# Design review: a minibinder for the Salmonella csgAB operon regulator

The starting design is a 67-residue, three-helix minibinder that lays its first helix against the probable csgAB operon transcriptional regulatory protein of Salmonella typhimurium. Every structure and binding outcome here is computed rather than measured.

Target sequence: MFNEVHSSHGHTLLLITKPSLQATALLQHLKQSLAITGKLHNIQRSLEDISAGCIVLMDMMEADKKLIHYWQDNLSRKNNNIKTLLLNTPDDYPYREIENWPHINGVFYATEDQEHVVSGLQGILRGECYFSQKLASYLITHSGNYRYNSTESALLTHREKEILNKLRIGASNNEIARSLFISENTVKTHLYNLFKKIAVKNRTQAVSWANDNLRR

Starting design: MSRKEENRLYIAALIIFNLAQENNDPERGLRELEELMREYPDMSPSLRRMIESKKRYLRSQIRRRRR

This is the structural model for those sequences.
Amino acid sequence: MFNEVHSSHGHTLLLITKPSLQATALLQHLKQSLAITGKLHNIQRSLEDISAGCIVLMDMMEADKKLIHYWQDNLSRKNNNIKTLLLNTPDDYPYREIENWPHINGVFYATEDQEHVVSGLQGILRGECYFSQKLASYLITHSGNYRYNSTESALLTHREKEILNKLRIGASNNEIARSLFISENTVKTHLYNLFKKIAVKNRTQAVSWANDNLRR
Amino acid sequence: MSRKEENRLYIAALIIFNLAQENNDPERGLRELEELMREYPDMSPSLRRMIESKKRYLRSQIRRRRR
């Protein structure tokens, strides 16, 4: 097992929430469990500077719409070494709203126990992210580009790109079938599934999609 | 490249890397990160550095398996 990609000496935790004994206790637990430094920041107060390499934990239970917009804007102005995580996130917080958070590295839902939060943060220190499978699938699919529009196969497969590129040059189904050593009926099945995958209705739209989304 | 598109690429790179770790498939992760960089050559230097760091990690994993 590798030690982390990031040294614990290079990270600090910033817990953004309403100050309380509970918040202080949580911060101390995380600092001890992860062997890193950390600070608590009042969510109601502005913050001009954030240390490079900071891991920001945003308490969503304490954030209304105005605070969410403020912190998204504030964090978007910081450098890329900052990592953002949501804490106490409602189960129904819209997936689309999660992608508005700059440098988002993960989401802890309100139902997560502290052990899972610690384990997730250990992964963050190793350079991993913490998204549920459903959320990760959404984020890849809805990032707006053909190459990461699905889950584990977030990008078009090599075979799918090959088929699209042949369509771009006007290859018939028969020509595609011959070049791939498969039946013409198998090509039709691949095209049907591919058209559904990239959300087009016909060959002409698929060629247009490929011209806009694929390189030569 | 817009900041919004940059944020989406940031997220995509993180998920690609994490799936490579979860699926124990660093070769695929490396290939997909390389494709991402080829498709978006205009990405910011900071995003490029982040992705290169992930690629370096994956390359190290691949080398250790082949010994």
């Amino acid at each position: 097992m590798f030690n982390e990609v990031h040294s614990s000496h290079g990270h600090t935790l910033l817990l953004i929430t309403k100050p309380s004994l509970q918040a202080t206790a949580l911060l101390q637990h995380l600092k001890q469990s992860l062997a890193i430094t950390g600070k608590l920041h009042n969510i109601q107060r502005s913050l001009e500077d954030i240390s490079a390499g900071c891991i920001v934990l945003m308490d969503m239970m304490e954030a209304d719409k105005k605070l969410i917009h403020y912190w998204q804007d504030n964090l978007s102005r910081k450098n890329n070494n900052i990592k953002t995580l949501l804490l106490n996130t409602p189960d129904d917080y819209p997936y689309r709203e999660i992608e508005n958070w700059p440098h988002i590295n993960g989401v802890f839902y309100a139902t997560e126990d502290q052990e899972h939060v610690v384990s997730g943060l250990q992964g963050i220190l190793r350079g991993e992210c913490y998204f549920s499978q459903k959320l990760a699938s959404y984020l890849i699919t809805h990032s707006g580009n053909y190459r990461y529009n699905s889950t584990e196969s977030a990008l078009l497969t090599h075979r799918e790109k090959e088929i699209l590129n042949k369509l771009r040059i006007g290859a018939s189904n028969n020509e595609i079938a011959r070049s791939l050593f498969i039946s013409e009926n198998t090509v039709k099945t691949h095209l049907y599934n591919l058209f559904k995958k990239i959300a087009v209705k016909n060959r002409t739209q698929a060629v247009s999609w490929a011209n806009d989304n694929l390189r030569r | 490249m817009s900041r919004k598109e940059e944020n989406r690429l940031y997220i995509a790179a993180l998920i690609i890397f994490n799936l490579a770790q979860e699926n124990n498939d660093p070769e695929r992760g490396l290939r997909e990160l390389e494709e991402l960089m080829r498709e978006y050559p205009d990405m910011s230097p900071s995003l490029r550095r982040m992705i290169e760091s992930k690629k370096r990690y994956l390359r190290s994993q691949i080398r250790r398996r082949r010994r």

Along binder helix 1, N7 hydrogen-bonds to the backbone of target E99, and R8 pairs with its charge. Y10 rests on target H103 and bonds to target N105. I11, L14 and I15 cover a largely hydrophobic patch including target I104, C129, F131 and L139. N18 bonds to the backbone of target C129, and K54, from helix 3, to that of target G127.

Each round edits the template, meaning the best design so far. Residues belong to the binder unless marked as the target's.

## Round 1: L14Y, P41F, S46I

This variant is predicted to be far less able to bind, and the template stands. Beforehand, L14 rests on target N105 and C129, S46 hydrogen-bonds to target N80, and P41 lies free in a loop. The variant has no reliable placement, so crowding by tyrosine and loss of the serine bond are only possible explanations.

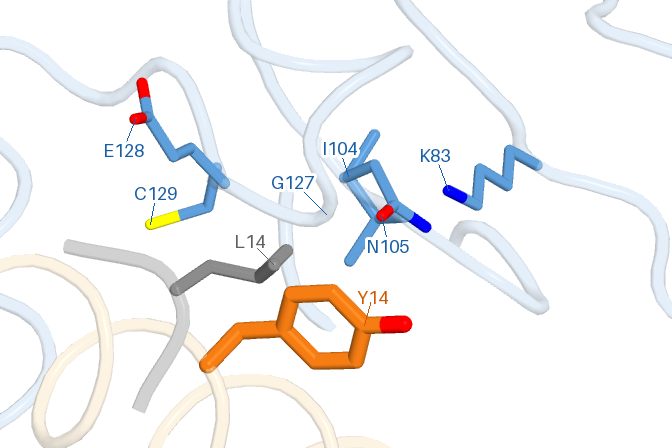
L14Y near target N105 and C129, with the old side chain gray, the new one orange and target residues blue. In every panel, a dashed line is a polar contact in that particular model; the text follows the consensus of the predictions, so the two can differ.

## Round 2: Y10D, L14V, Q61W

With these edits, predicted binding worsens sharply, and none is kept. Aspartate removes the ring that lies on target H103, valine shortens the side chain facing target C129, and Q61 has no contact to lose. The lost ring is a plausible cause, but no dependable bound structure emerges to check it.

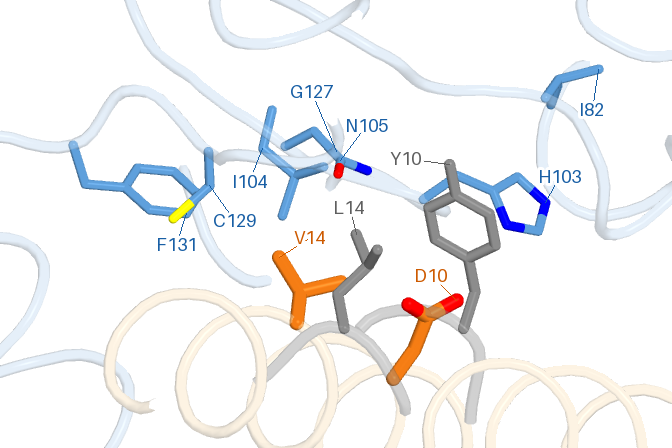
Y10D and L14V beside target H103, N105 and C129.

## Round 3: A12H, E32N, Y40F

A12H, E32N and Y40F: a better predicted binder, and the new template. Loop residue 40 trades a hydrogen bond with target N145 for packing against target Y146, a suitable partner for phenylalanine, and the binder shifts. H12 only grazes target I140, as alanine does, and position 32 stays clear. The aromatic contact may help, but no edit is isolated.

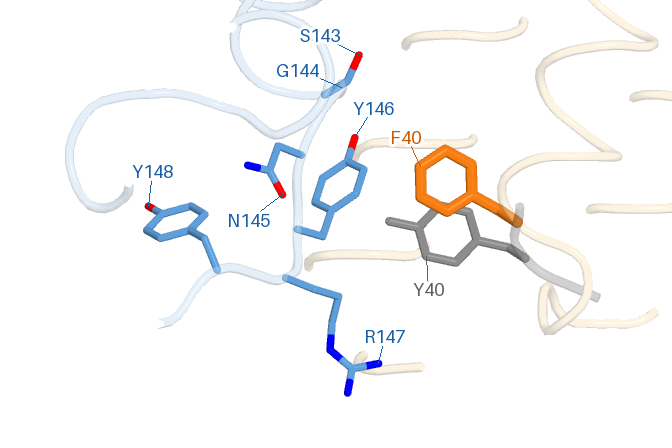
Y40F near target N145, Y146 and R147.

## Round 4: L14N, F17Y, N18T

This variant is expected to bind better, and all three edits enter the template. N14 keeps leucine's contact with target C129 but leaves target N105, against which Y10 now packs. Y17 extends its contact from target G127 to target E128. T18 preserves the backbone bond to target C129 and, along with Q21, also meets target E128. Polar groups may suit this acidic edge, though R8 and I11 stop packing against target E99.

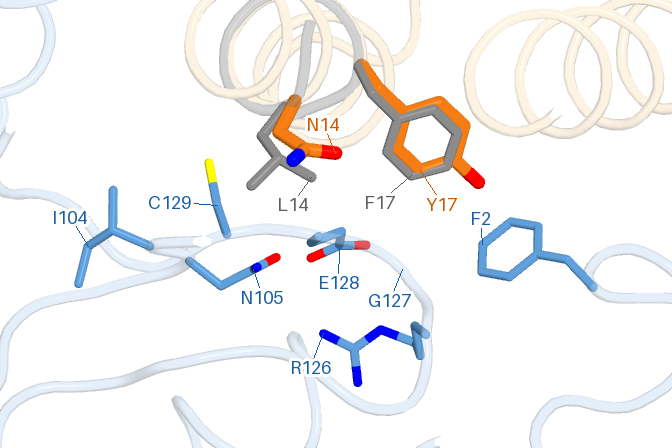
L14N and F17Y with target N105, G127, E128 and C129.

## Round 5: Y57V, S60E

Modelled binding holds under this pair, and the template is unchanged. Y57 only brushes target N3 and H6, valine reaches neither, and position 60 makes no lasting contact in either form. This part of helix 3 seems to contribute little in the current arrangement.

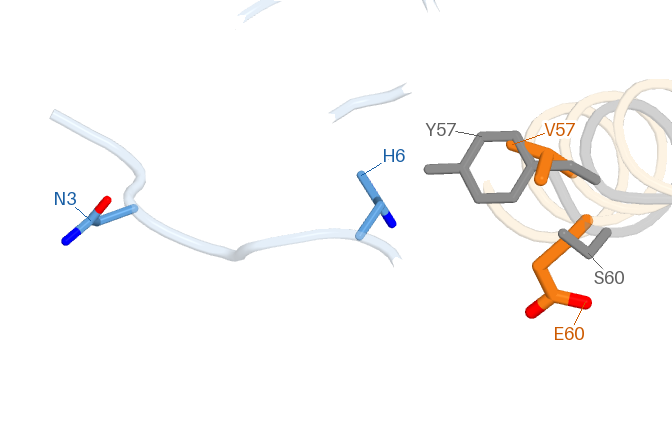
Y57V and S60E with target N3 and H6.

## Round 6: N14S, E39R, Y57Q

N14S, E39R and Y57Q: no real change in predicted binding, and none to the template. Serine retains asparagine's contact with target C129, suggesting that a small polar residue suffices. Position 39, by now unengaged, gains contact with target R147, bringing two positive charges together. Q57 settles against target V5. Added packing and repulsion may offset each other.

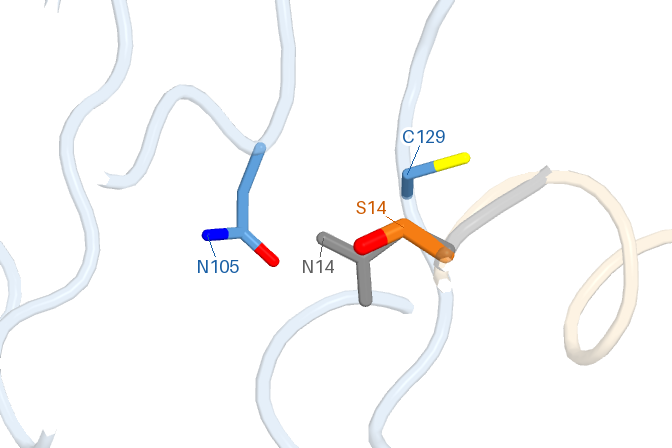
N14S near target N105 and C129, with the old binder overlaid on the new pose.

## Round 7: F40N, R56E, Y57H

These edits are predicted to leave the binder about as able to bind, and are not adopted. F40 has already lost its contact with target Y146, and asparagine finds no replacement. E56 and H57 give up only glancing contacts near the target's N-terminus. There appears to be little to lose here.

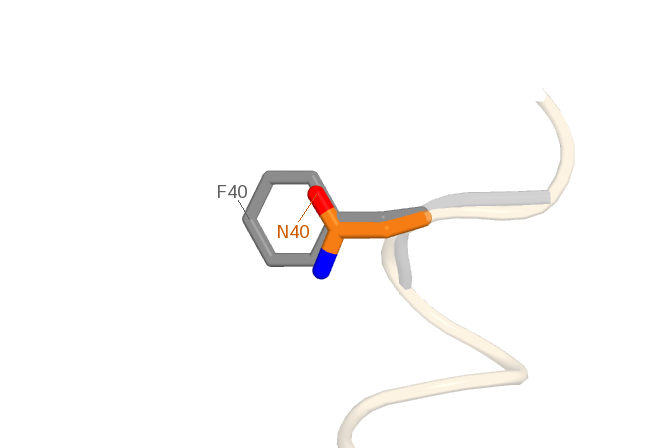
F40N, with the old binder overlaid on the new pose and no target residue near enough to draw.

## Round 8: R8N, I15F, E39D

Here computed binding worsens greatly, so the template stays. I15 nestles among target F131, A136, L139 and I140. Of these, phenylalanine keeps only target A136, moving toward target C129 and Q133. N8 adds hydrogen bonds around target S143, where R8 rests, and D39 reaches target N202, but N7 loses its bond to target E99 and Y10 leaves target H103. The ring may be too bulky to let helix 1 seat.

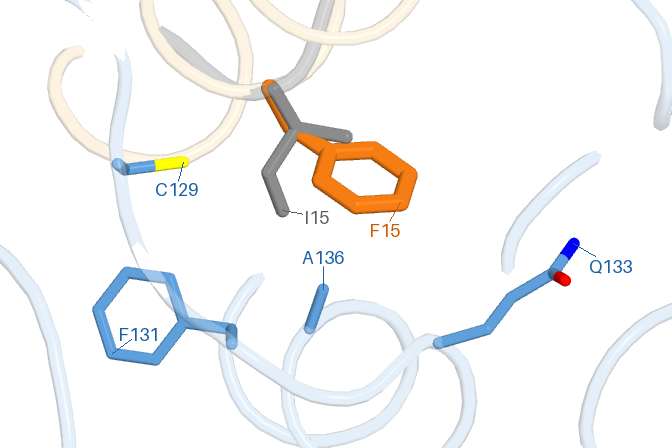
I15F among target C129, F131, Q133 and A136, with the old binder overlaid on the new pose.

## Round 9: L19A, E39R

L19A with E39R: a slightly better predicted binder, which becomes the template. Neither position holds a lasting contact before or after, and this time R39 does not settle against target R147. The binder shifts, but the contacts at these positions do not explain the gain.

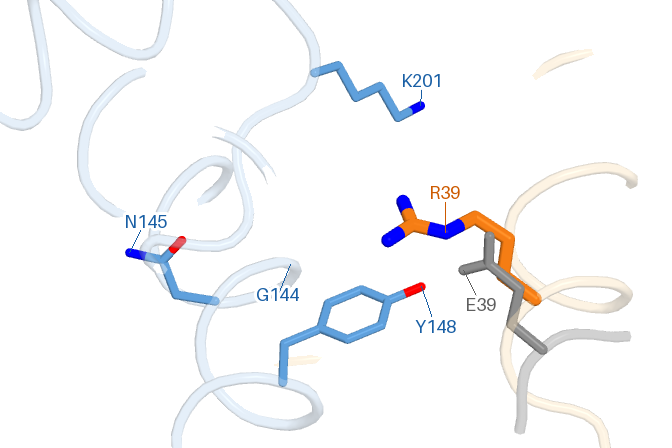
E39R with target G144, N145, Y148 and K201.

## Round 10: R3Y, S53I, S60N

This variant is expected to bind about as well as the template, which is retained. R3 skims target S76, and tyrosine adds only a light touch on target P102. Positions 53 and 60 remain off the interface. New contacts elsewhere, including R28 with target D212, bring no evident benefit.

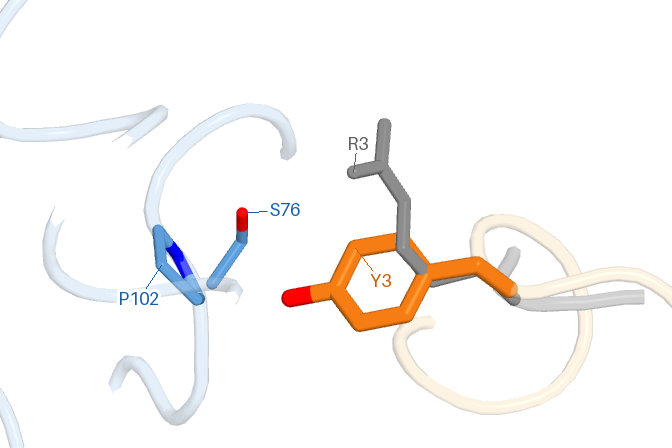
R3Y beside target S76 and P102.

## Round 11: N7H, E35D

Predicted binding worsens with this pair, and both edits are dropped. N7 bonds to the backbone at target E99 and H103. Histidine keeps the first bond, swaps the second for target W101 and leans on target P102. D35 only grazes target Y148. Meanwhile Y10 loses packing with target N105, and I15 with target L139, so accommodating the ring may disturb the helix.

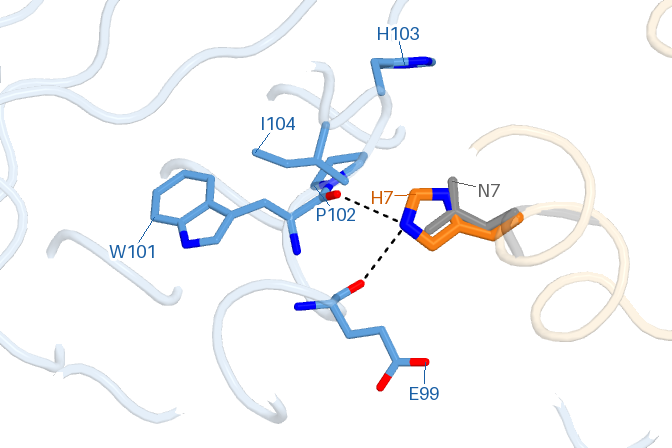
N7H near target E99, W101, P102 and H103, with the old binder overlaid on the new pose.

## Round 12: M1E, M50L, Y57N

M1E, M50L and Y57N: a worse predicted binder, not carried forward. In the current template, M50 rests on target F2, and Y57 now lies against target H6 and hydrogen-bonds to it. Both shorter replacements lose these contacts, while position 1 has none either way. Helix 3 probably needs reach to hold the target's N-terminus.

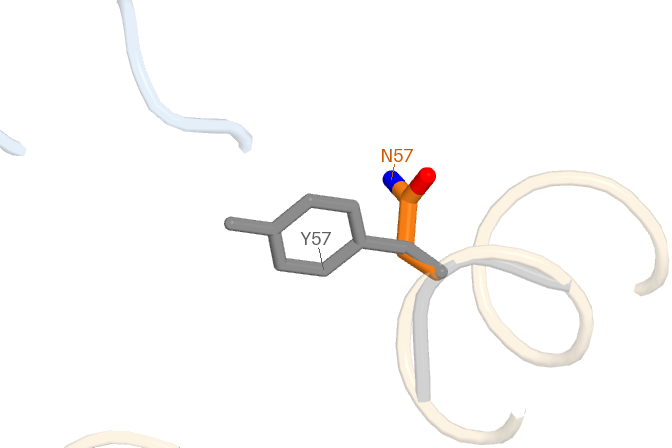
Y57N, with the old binder overlaid on the new pose and no target residue within drawing range.

## Round 13: R3T, D42W, K54Y

These edits are modelled as leaving the binder far less able to bind, and are discarded. Y54 keeps lysine's backbone bond to target G127 and adds contact with target V5. W42 newly reaches target H158, and T3 loses a faint touch on target S76. The large rings may pull the binder out of register, since N7 loses its bond to target H103 and I15 leaves target L139.

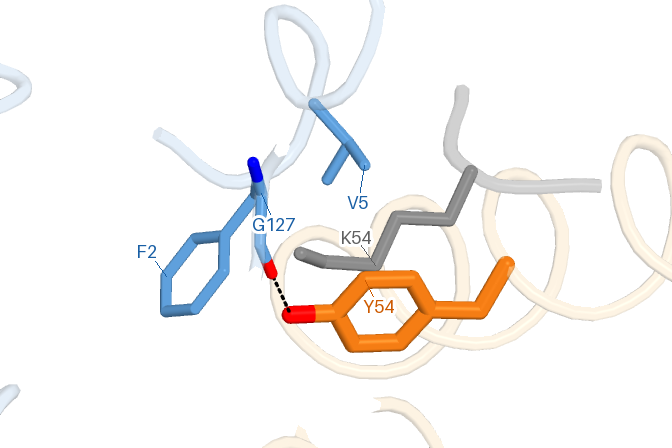
K54Y with target F2, V5 and G127.

## Round 14: N7Q, Y17F, S53E

Computed binding holds here, and the template remains. Q7 bonds to the backbone at target W101 and H103 instead of target E99 and H103, so a longer amide seems acceptable. F17 covers target G127 and E128 as tyrosine does, suggesting that the hydroxyl is dispensable. Position 53 stays out of contact.

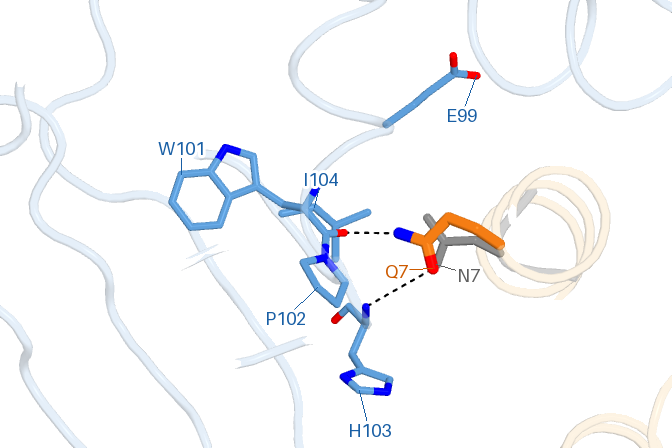
N7Q beside target E99, W101 and H103.

## Round 15: Y10N, T18Y, Q21R

Y10N, T18Y and Q21R: a far worse predicted binder, leaving the template in place. All three alter working contacts: Y10 with target H103 and N105, T18 with target E128 and C129, and Q21 with target E128. The variant cannot be placed with confidence, so lost packing at 10 and crowding at 18 remain conjectures.

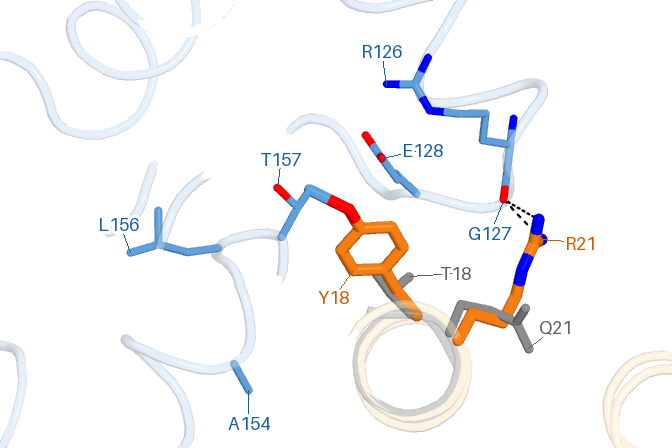
T18Y and Q21R near target R126, G127 and E128, with the old binder overlaid on the new pose.

## Round 16: E5D, T18R, Y57S

This variant is expected to be much less able to bind, and is set aside. R18 keeps threonine's backbone bond to target C129 and adds one to target F131, but brings its charge near target K197. S57 loses the hold on target H6, and position 5 stays free. N14 also leaves target C129, and I15 leaves target F131, suggesting that arginine's bulk unsettles its neighbours.

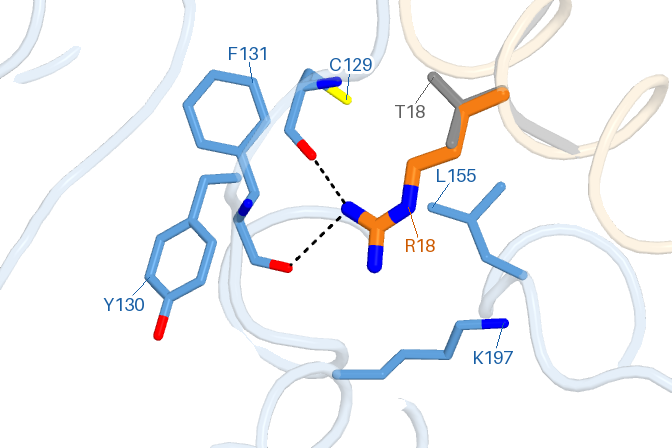
T18R among target C129, F131, L155 and K197, with the old binder overlaid on the new pose.

## Round 17: Y10H, H12A, K54R

Predicted binding falls steeply under these edits, and the template stands. H10 keeps none of tyrosine's contacts with target H103 and N105. H12 by now rests on target I140 and S143, and alanine retains only the former. R54 preserves the bond to target G127. N7 loses both backbone bonds as well. Y10H is the likeliest cause, though it is not tested alone.

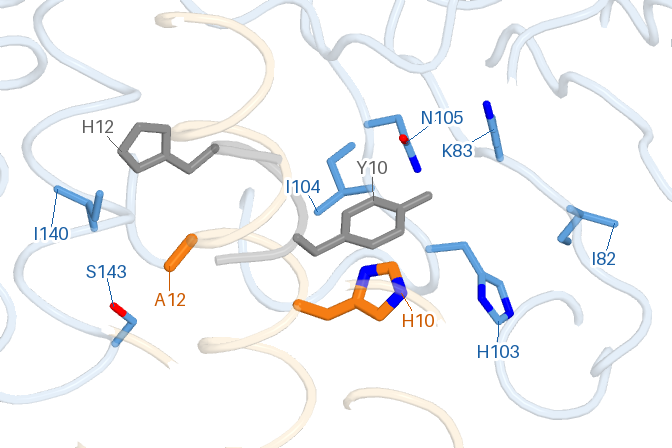
Y10H and H12A with target H103, N105, I140 and S143.

## Round 18: E5Q, I15Y, S53M

E5Q, I15Y and S53M: a worse predicted binder, and not adopted. Y15 keeps contact with target A136 and I140 but trades target F131 and L139 for target C129, T151 and A154. M53 gains contact with target V5, and Q5 makes none. As with phenylalanine, a ring seems to fit this hydrophobic site less well than branched isoleucine.

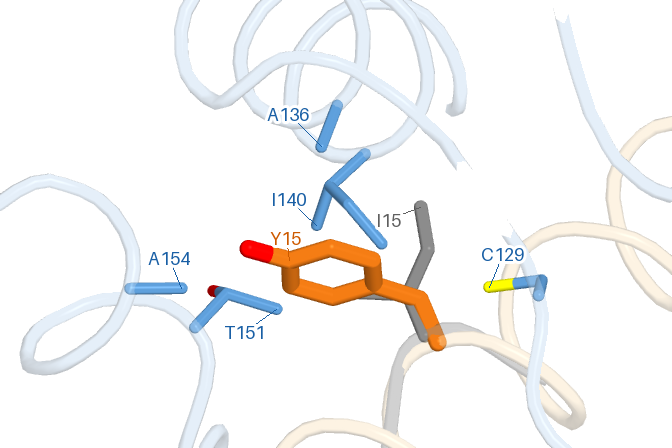
I15Y among target C129, A136, I140, T151 and A154.

## The design with A12H, L14N, F17Y, N18T, L19A, E32N, E39R and Y40F

The best design overall is the round 9 template, which combines the edits of rounds 3, 4 and 9. It is predicted to bind far better than the start, with a confidently modelled interface.

Final design: MSRKEENRLYIHANIIYTAAQENNDPERGLRNLEELMRRFPDMSPSLRRMIESKKRYLRSQIRRRRR

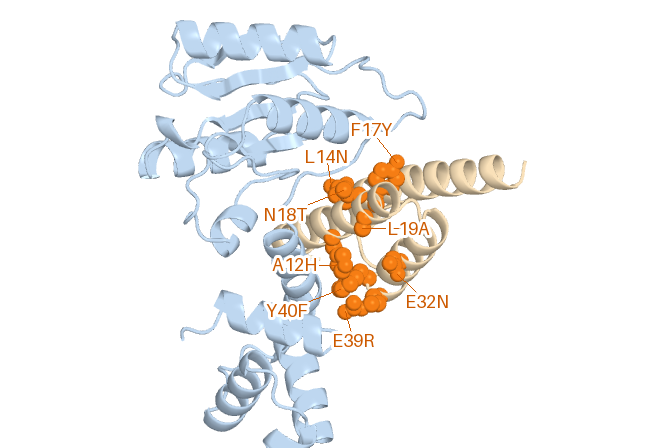
The whole final complex, with the target pale blue, the binder pale orange and side chains that differ from the start as orange spheres.

## What this target wants

The predictions favor an interface carried by helix 1, although grouped edits make each preference an inference. They favor an amide at 7 for the backbone around target H103, tyrosine at 10 for target H103 and N105, and branched aliphatic residues at 11 and 15 for the patch around target L139. R8 and H12 flank this patch at target S143. Along target G127, E128 and C129, they favor a small polar residue at 14, an aromatic ring at 17 and a compact hydrogen-bonding residue at 18. Helix 3 adds support through M50 on target F2, K54 on target G127 and Y57 on target H6.

The predictions disfavor replacing Y10, placing rings at 7 or 15, adding bulk at 14 or 18, and shortening 50 and 57 together. Both variants that replace K54 also fare far worse, despite keeping its bond. New contacts at the rim do not appear to compensate for unseating helix 1.